# Side-chain replacements in a minibinder against a DddA-like deaminase toxin

A tryptophan sits on a helix of the target, between a polar loop and a strand bearing methionine, phenylalanine and arginine. The target is a DddA-like double-stranded DNA deaminase toxin from Amycolatopsis halotolerans, possibly a single domain of it, and its designed partner is an 89-residue minibinder. Every structure and binding effect here is computed rather than measured.

Target sequence: MTGYAVVDGMPFGRITATQNDTWTDTAKERLNEVGAPPGLANHVEVKTAMMAIQTGATDAEVTINHAPCGSEAGETGGCHAHLETILPPGCRLTVLGTDSQGRPYKRTYEGKQR

Starting binder: MSIFDFLKKIKEIIFKDDDDEESKKQEKAFKKMLKNLEKKYEKLIKMIKNGDDDDDEEIEELKEEVVDAFQNIVGFLAYVLKKKLKKLQ

This is the structural model for those sequences.
Amino acid sequence: MTGYAVVDGMPFGRITATQNDTWTDTAKERLNEVGAPPGLANHVEVKTAMMAIQTGATDAEVTINHAPCGSEAGETGGCHAHLETILPPGCRLTVLGTDSQGRPYKRTYEGKQR
Amino acid sequence: MSIFDFLKKIKEIIFKDDDDEESKKQEKAFKKMLKNLEKKYEKLIKMIKNGDDDDDEEIEELKEEVVDAFQNIVGFLAYVLKKKLKKLQ
Repeated sequence: MTGYAVVDGMPFGRITATQNDTWTDTAKERLNEVGAPPGLANHVEVKTAMMAIQTGATDAEVTINHAPCGSEAGETGGCHAHLETILPPGCRLTVLGTDSQGRPYKRTYEGKQR
Repeated sequence: MSIFDFLKKIKEIIFKDDDDEESKKQEKAFKKMLKNLEKKYEKLIKMIKNGDDDDDEEIEELKEEVVDAFQNIVGFLAYVLKKKLKKLQ
């Protein structure tokens, strides 16, 4: 899975779910802090959230070629279930993508967890 | 001058006089990003020099990871600079 991140209107470039990088490391710490599954650390949505958190930004956006994991009918868990817990209050993430049927997907997650 | 020496000089320029918590957090994140870029670049050079015939796909993937890491750094620096320039108004 590949995503393209924009943080407070600034392009941060490409991120992938297939590599360990700076955002993986910061995500592991945050996931442990909020009690979310550590397996989410390489997810593109979580990495984009970490870009916003680590910069003090308030609005992050990621464009992906998929719906957020756990967001489609019959799915449970995954990023969809945890993104608002991962994000602090006043920070939001908009995910733009395409669902499994090729339709446009857009969802905004509002942060809830300090 | 190497690209890493350049980026380290840019870090010193951007963060040298700021002592607030946001700037300290941003500098810490930048240090991690630079370390990540250096690690991936060094791994890439080793794989090219030690070249197993079966590593070509892994080498191409690592090249993409190095470019990704650099693009993230450029966006991060542009973001931080834009915020600092707003404070000068």

That tryptophan is Trp23. The binder's second helix lies against it and the neighbouring loop, while the third helix reaches target Met10, Phe12 and Arg14. Each variant is built on and compared with the reference, the best design so far.

1. Under A29L, predicted binding to the target is far better. Binder Ala29, on the second helix, only grazes target Thr22 and Gln54, whereas leucine packs against Trp23 and Gln54. The larger nonpolar side chain probably fills a gap beside the indole ring, outweighing hydrogen bonds lost elsewhere. This variant becomes the reference.

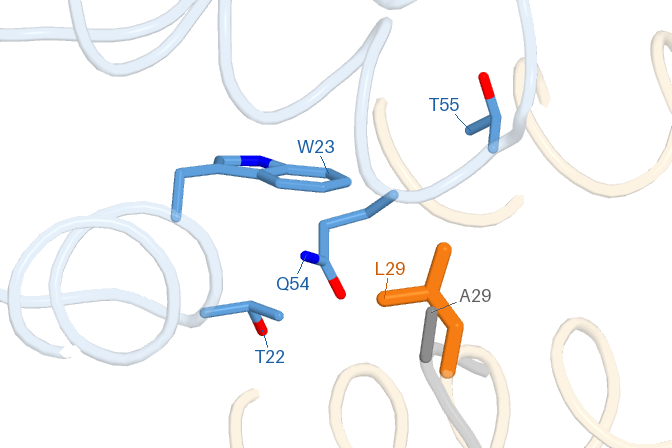
A29L, with the old side chain in gray, the new one in orange, and target Thr22, Trp23, Gln54 and Thr55 in blue. Dashes in these pictures mark polar contacts in a single prediction; the description keeps to bonds found in a majority of the models.

2. Once L29R, K40T, E65K and Y79V are introduced, the binder is expected to hold the target far more loosely. Binder Arg29 puts a charge against target Trp23, Thr40 drops the hydrogen bonds to target Gln19 and Asn20, and Val79 no longer reaches target Asp8 or Ala57. Losing the leucine is a plausible cause, though not an isolated one. The reference stands.

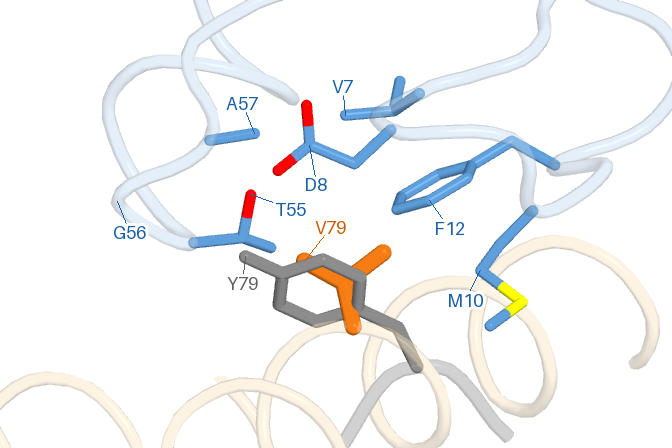
Y79V among target Val7, Asp8, Met10, Phe12, Thr55 and Ala57.

3. With N36Q, E65R, Y79F and K82E, the complex is predicted to form far less readily, and the variant is dropped. Binder Phe79 preserves the tyrosine's packing, and Gln36 adds hydrogen bonds to target Thr22 and Asp25. However, binder Arg65 brings positive charge close to target Arg14, and Glu82 reverses another charge near target Met10. Unfavourable electrostatics may outweigh the new bonds.

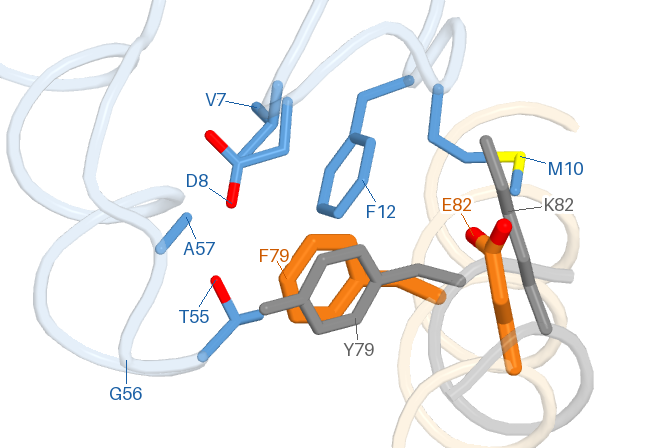
Y79F and K82E near target Asp8, Met10, Phe12 and Thr55.

4. The K40Q/Q71F mutant should bind the target less avidly than the reference, which is kept. Binder Gln40 fails to reproduce the lysine's hydrogen bonds to target Gln19 and Asn20. Binder Phe71 hardly meets the target, like the glutamine before it, but its neighbour Asn72 loses a backbone-to-backbone hydrogen bond with target Phe12. Either disturbance could contribute.

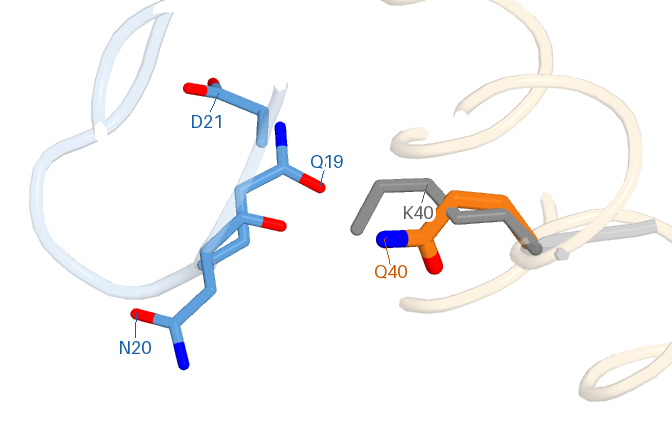
K40Q beside target Gln19, Asn20 and Asp21.

5. The combination of D18A, Y41V, E57D and N72Q appears inconsequential for modelled binding and is not carried forward. Of these binder positions, only 72 steadily contacts the target. Glutamine there keeps the hydrogen bonds to target Trp23 and the Arg14 backbone, and trades those to Phe12 for packing on Met51. Gain and loss may roughly cancel.

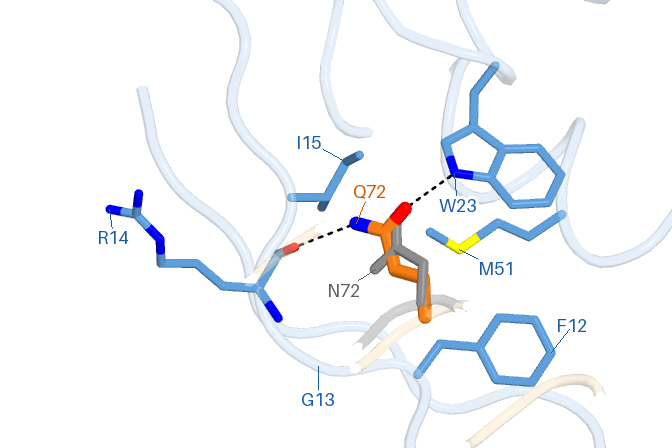
N72Q among target Phe12, Arg14, Trp23 and Met51.

6. Under K40S and Y79L, computed binding is essentially unaffected, so the reference stays. Binder Leu79 covers much the same patch as tyrosine, including target Met10, Phe12 and Thr55, which suggests that an aromatic ring is optional. Binder Ser40 gives up the bonds to target Gln19 and Asn20, so their loss alone is unlikely to explain variants 2 and 4.

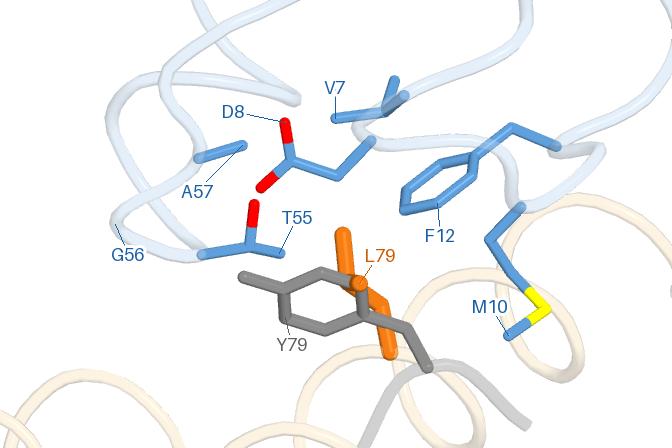
Y79L with target Val7, Asp8, Met10, Phe12 and Thr55.

7. Once Q71K is made, the binder is predicted to bind far more loosely, and the replacement is discarded. Neither side chain does more than brush the target strand, yet binder Asn72 loses hydrogen bonds to the backbones of target Phe12 and Arg14. As in variant 4, changing position 71 may shift how the third helix sits. Positive charge near target Arg14 could add to the cost.

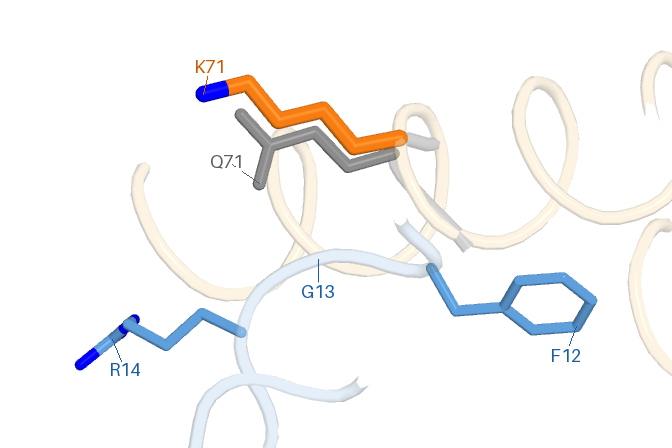
Q71K alongside target Phe12, Gly13 and Arg14.

8. With Q26R and E65D, the modelled complex forms about as readily as before. Binder Arg26 gains a hydrogen bond to the backbone of target Thr55, while Asp65 retains the glutamate's charge and its contact with target Gln19. The bond from binder Asp68 to Gln19 disappears, as in variants 5 and 6, and so seems expendable. Neither replacement is kept.

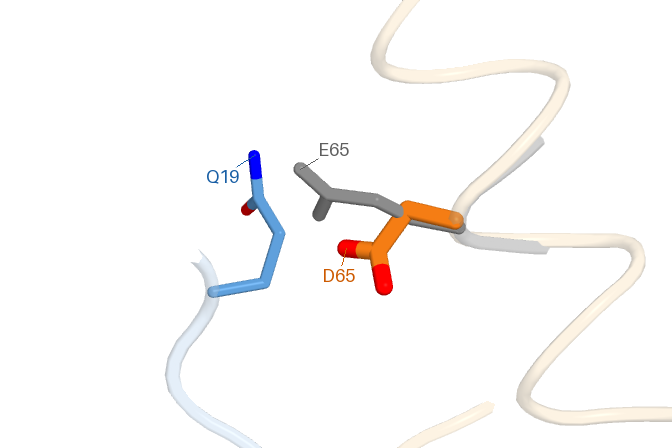
E65D next to target Gln19.

9. The D68W mutant should bind less avidly than the reference. Binder Asp68, on the third helix, forms a salt bridge with target Arg14. Tryptophan spreads over target Thr2, Arg14 and Thr16 but cannot supply that pairing, and the bridge from binder Glu64 to Arg14 also goes. Complementary charge seems worth more here than added surface, and the aspartate stays.

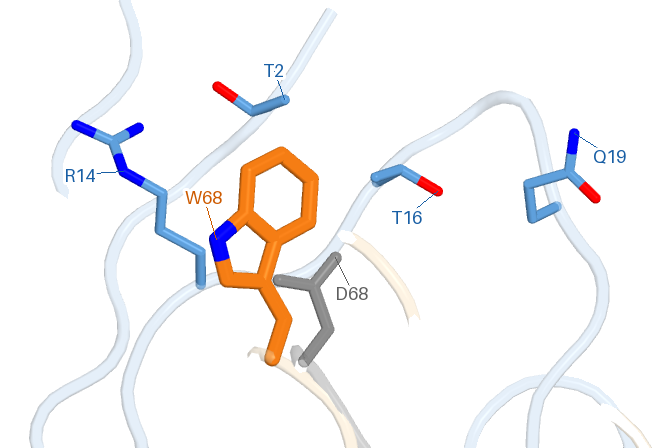
D68W with target Thr2, Arg14, Thr16 and Gln19.

10. Together, L29Y, D68P, G75S and A78L appear strongly detrimental to predicted binding. Binder Tyr29 gains hydrogen bonds to target Thr22 and Trp23, Ser75 bonds to the target Pro11 backbone, and Leu78 stays on target Met10. Binder Pro68, however, removes a salt bridge to target Arg14 and, lacking a backbone amide hydrogen, may distort the helix. It is a likely contributor, and the reference is unchanged.

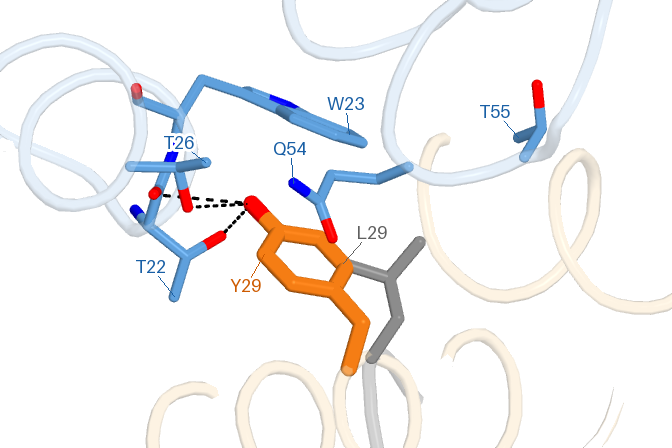
L29Y among target Thr22, Trp23, Thr26 and Gln54.

11. Under M47L, expected binding is about the same. This position on the binder's second helix has no lasting target contact with either side chain, and exchanging similar nonpolar residues presumably leaves the fold intact. The reference keeps methionine.

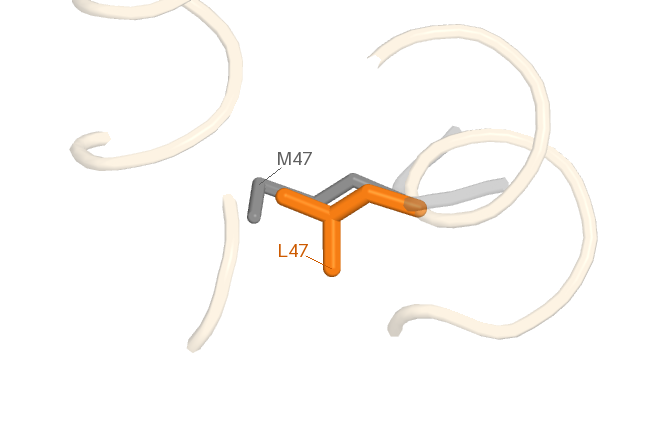
M47L, with no target residue near enough to be drawn.

12. Once N36K, D68T, G75E and K83R are combined, the binder is predicted to hold the target far more loosely. No reliable arrangement of the complex emerges, so new contacts cannot explain the result. In the reference, which is retained, binder Asp68 pairs with target Arg14 and Gly75 lies close to target Pro11 and Phe12. Lost charge pairing and crowding are both possible.

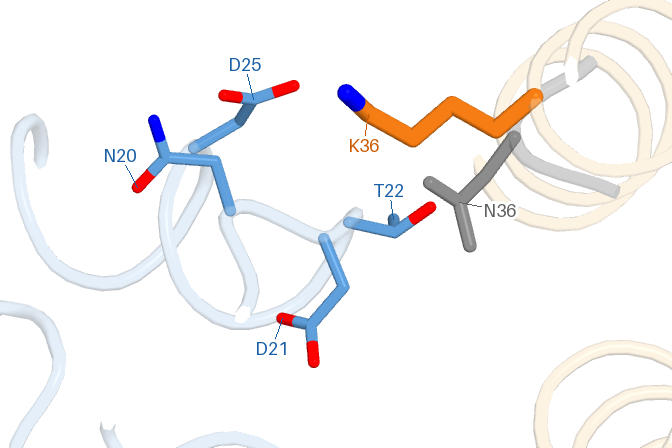
N36K with target Asn20, Asp21, Thr22 and Asp25.

13. With K32R and K82R, the complex is computed to form more readily. Both lysines only skim the target. Binder Arg32 now makes a salt bridge with target Glu29, and binder Arg82 hydrogen-bonds to the target Asp8 backbone while resting on Met10. Arginine's longer reach and broad guanidinium group probably allow this at unchanged charge. The pair shares the credit and enters the reference.

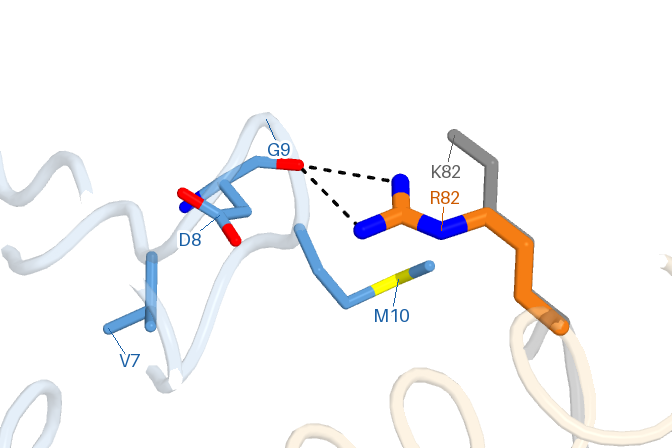
K82R beside target Val7, Asp8, Gly9 and Met10.

14. The N36H/G75F/F76W/K83Y mutant should bind far less avidly than the reference and is set aside. It cannot be placed on the target with confidence, leaving its contacts unknown. Binder Gly75 and Phe76 both face target Phe12 in the reference, so enlarging them together may push the third helix off the strand.

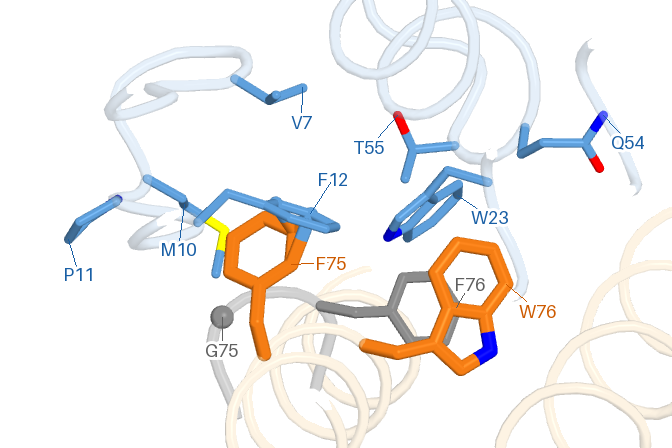
F76W and G75F with target Met10, Pro11, Phe12, Trp23 and Thr55.

15. The set K40N, N72D, G75E and A78D appears highly detrimental to modelled binding, and the reference holds. Again the bound geometry is too uncertain to read. Binder positions 72, 75 and 78 previously faced target Met10, Phe12 and the strand backbone. Carboxylates are costly to remove from water and probably suit this largely nonpolar surface poorly.

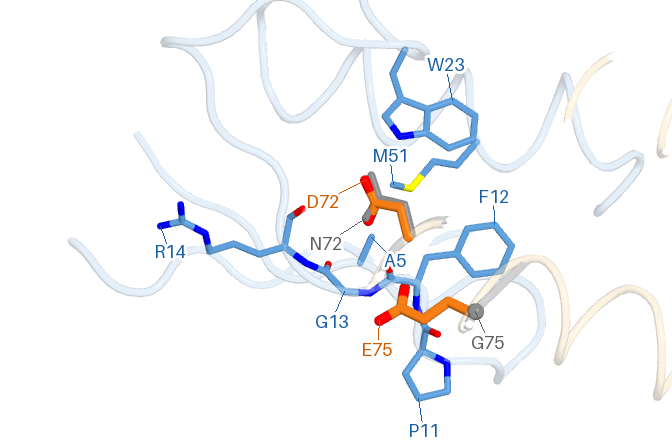
N72D and G75E, laid onto the earlier design's pose, with target Pro11, Phe12, Arg14 and Trp23.

16. Under M33S and A78I, predicted binding is far worse, so neither is kept. Binder Met33 lies against target Thr22 and Trp23, whereas serine offers only a hydrogen bond to Thr22. Binder Ile78 still touches target Met10, but Arg82 loses its bond to target Asp8. Uncovering the tryptophan is a plausible cause, although the bulkier isoleucine may contribute.

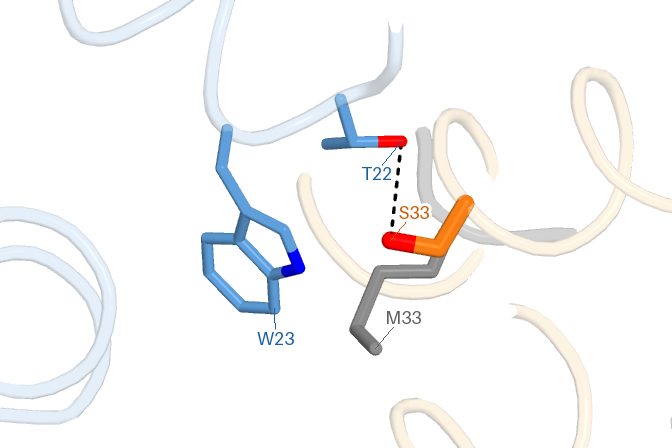
M33S next to target Thr22 and Trp23.

17. Once D20G, N72H, G75A and F76L are introduced, the binder is expected to bind more tightly. Binder His72 gives up hydrogen bonding to target Phe12, keeps it with Trp23 and the Arg14 backbone, and packs against Trp23 and Met51. Binder Ala75 settles on target Phe12 as Leu76 draws back, and Gly20, in a binder loop, makes no steady contact. The new packing may explain the gain, though no replacement is tested alone. All four pass into the reference.

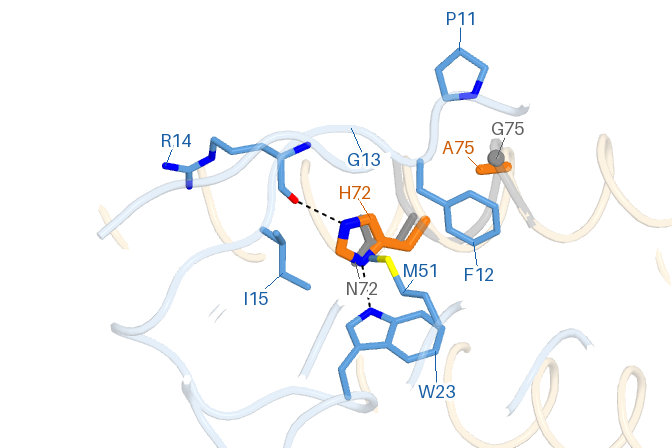
N72H and G75A among target Phe12, Arg14, Trp23 and Met51.

18. With R32H, E64Y, Y79Q and R82K, the complex is predicted to form less readily. Binder His32 and Tyr64 still touch the target but forfeit salt bridges to its Glu29 and Arg14. Binder Gln79 leaves target Asp8, Thr55 and Ala57, and Lys82 disengages. New contacts, including a bridge from binder Glu61 to Arg14, apparently fail to compensate. The reference remains.

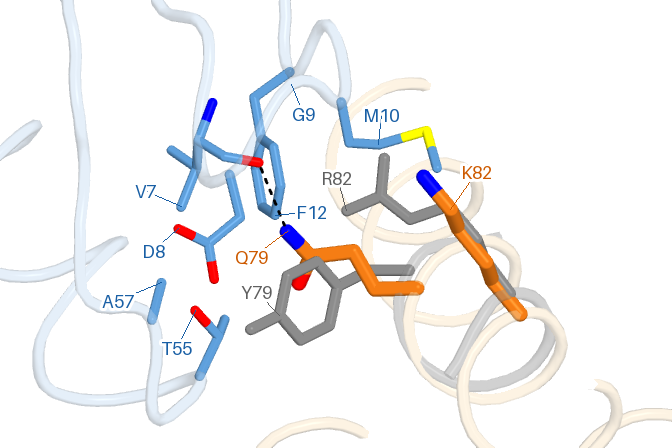
Y79Q and R82K near target Val7, Asp8, Met10, Phe12 and Thr55.

19. The Q26M/L29F mutant should bind less avidly than the reference and is not adopted. Binder Phe29 extends the leucine's contacts to target Thr22 and Thr26, but Met26 loses the glutamine's hydrogen bond to the target Thr55 backbone. Binder Lys25 also lets go of target Ile53 and Gln54. The ring may displace the second helix, though its effect cannot be separated from that of Q26M.

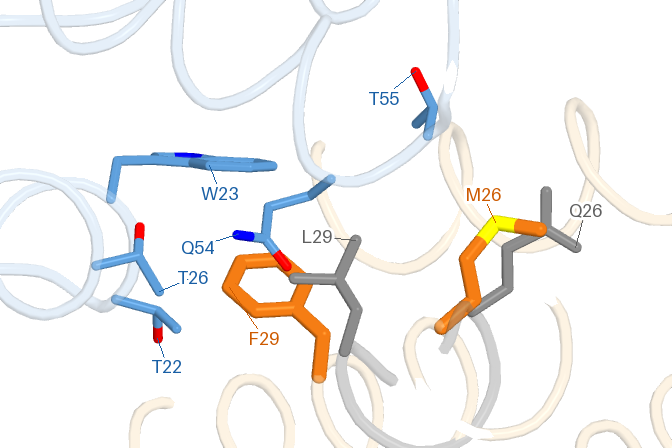
L29F and Q26M with target Thr22, Trp23, Thr26, Gln54 and Thr55.

The best design overall is variant 17, which carries D20G, A29L, K32R, N72H, G75A, F76L and K82R. It is predicted to bind far better than the starting design, and its interface is modelled with confidence.

Final binder: MSIFDFLKKIKEIIFKDDDGEESKKQEKLFKRMLKNLEKKYEKLIKMIKNGDDDDDEEIEELKEEVVDAFQHIVALLAYVLRKKLKKLQ

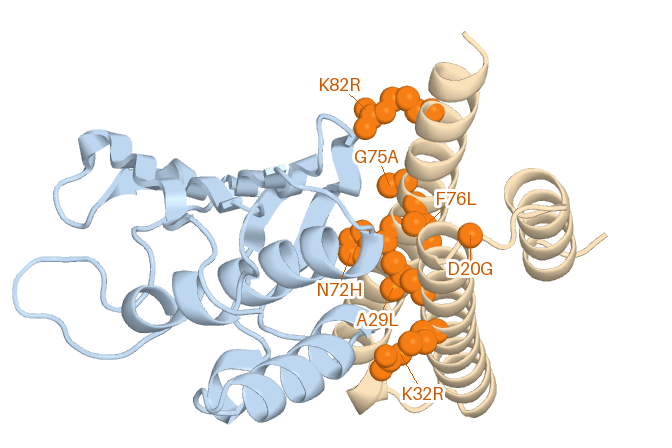
The whole final complex, with the target in pale blue, the binder in pale orange and side chains that differ from the start as orange spheres.

On the binder's second helix, the predictions favour nonpolar cover for target Trp23. Leucine at 29 is the only gain traced to a single replacement, and methionine at 33 probably supports it. On the third helix they favour a residue at 72 that both hydrogen-bonds and packs, histidine in the best design, together with a small alanine at 75 against target Phe12. Binder position 79 accommodates tyrosine or leucine over target Met10 and Thr55. Around this core, the favoured binder has acidic residues at 64, 65 and especially 68, near target Arg14, and arginines at 32 and 82, reaching target Glu29 and the Asp8 backbone.

The predictions argue against replacing binder Gln71, despite its faint contact, or trading the Asp68 salt bridge for bulk. Less certainly, because these replacements come in groups, they disfavour arginine or aromatic rings at binder position 29, positive charge at 65, anything larger than alanine at 75, and acidic side chains facing target Met10 and Phe12.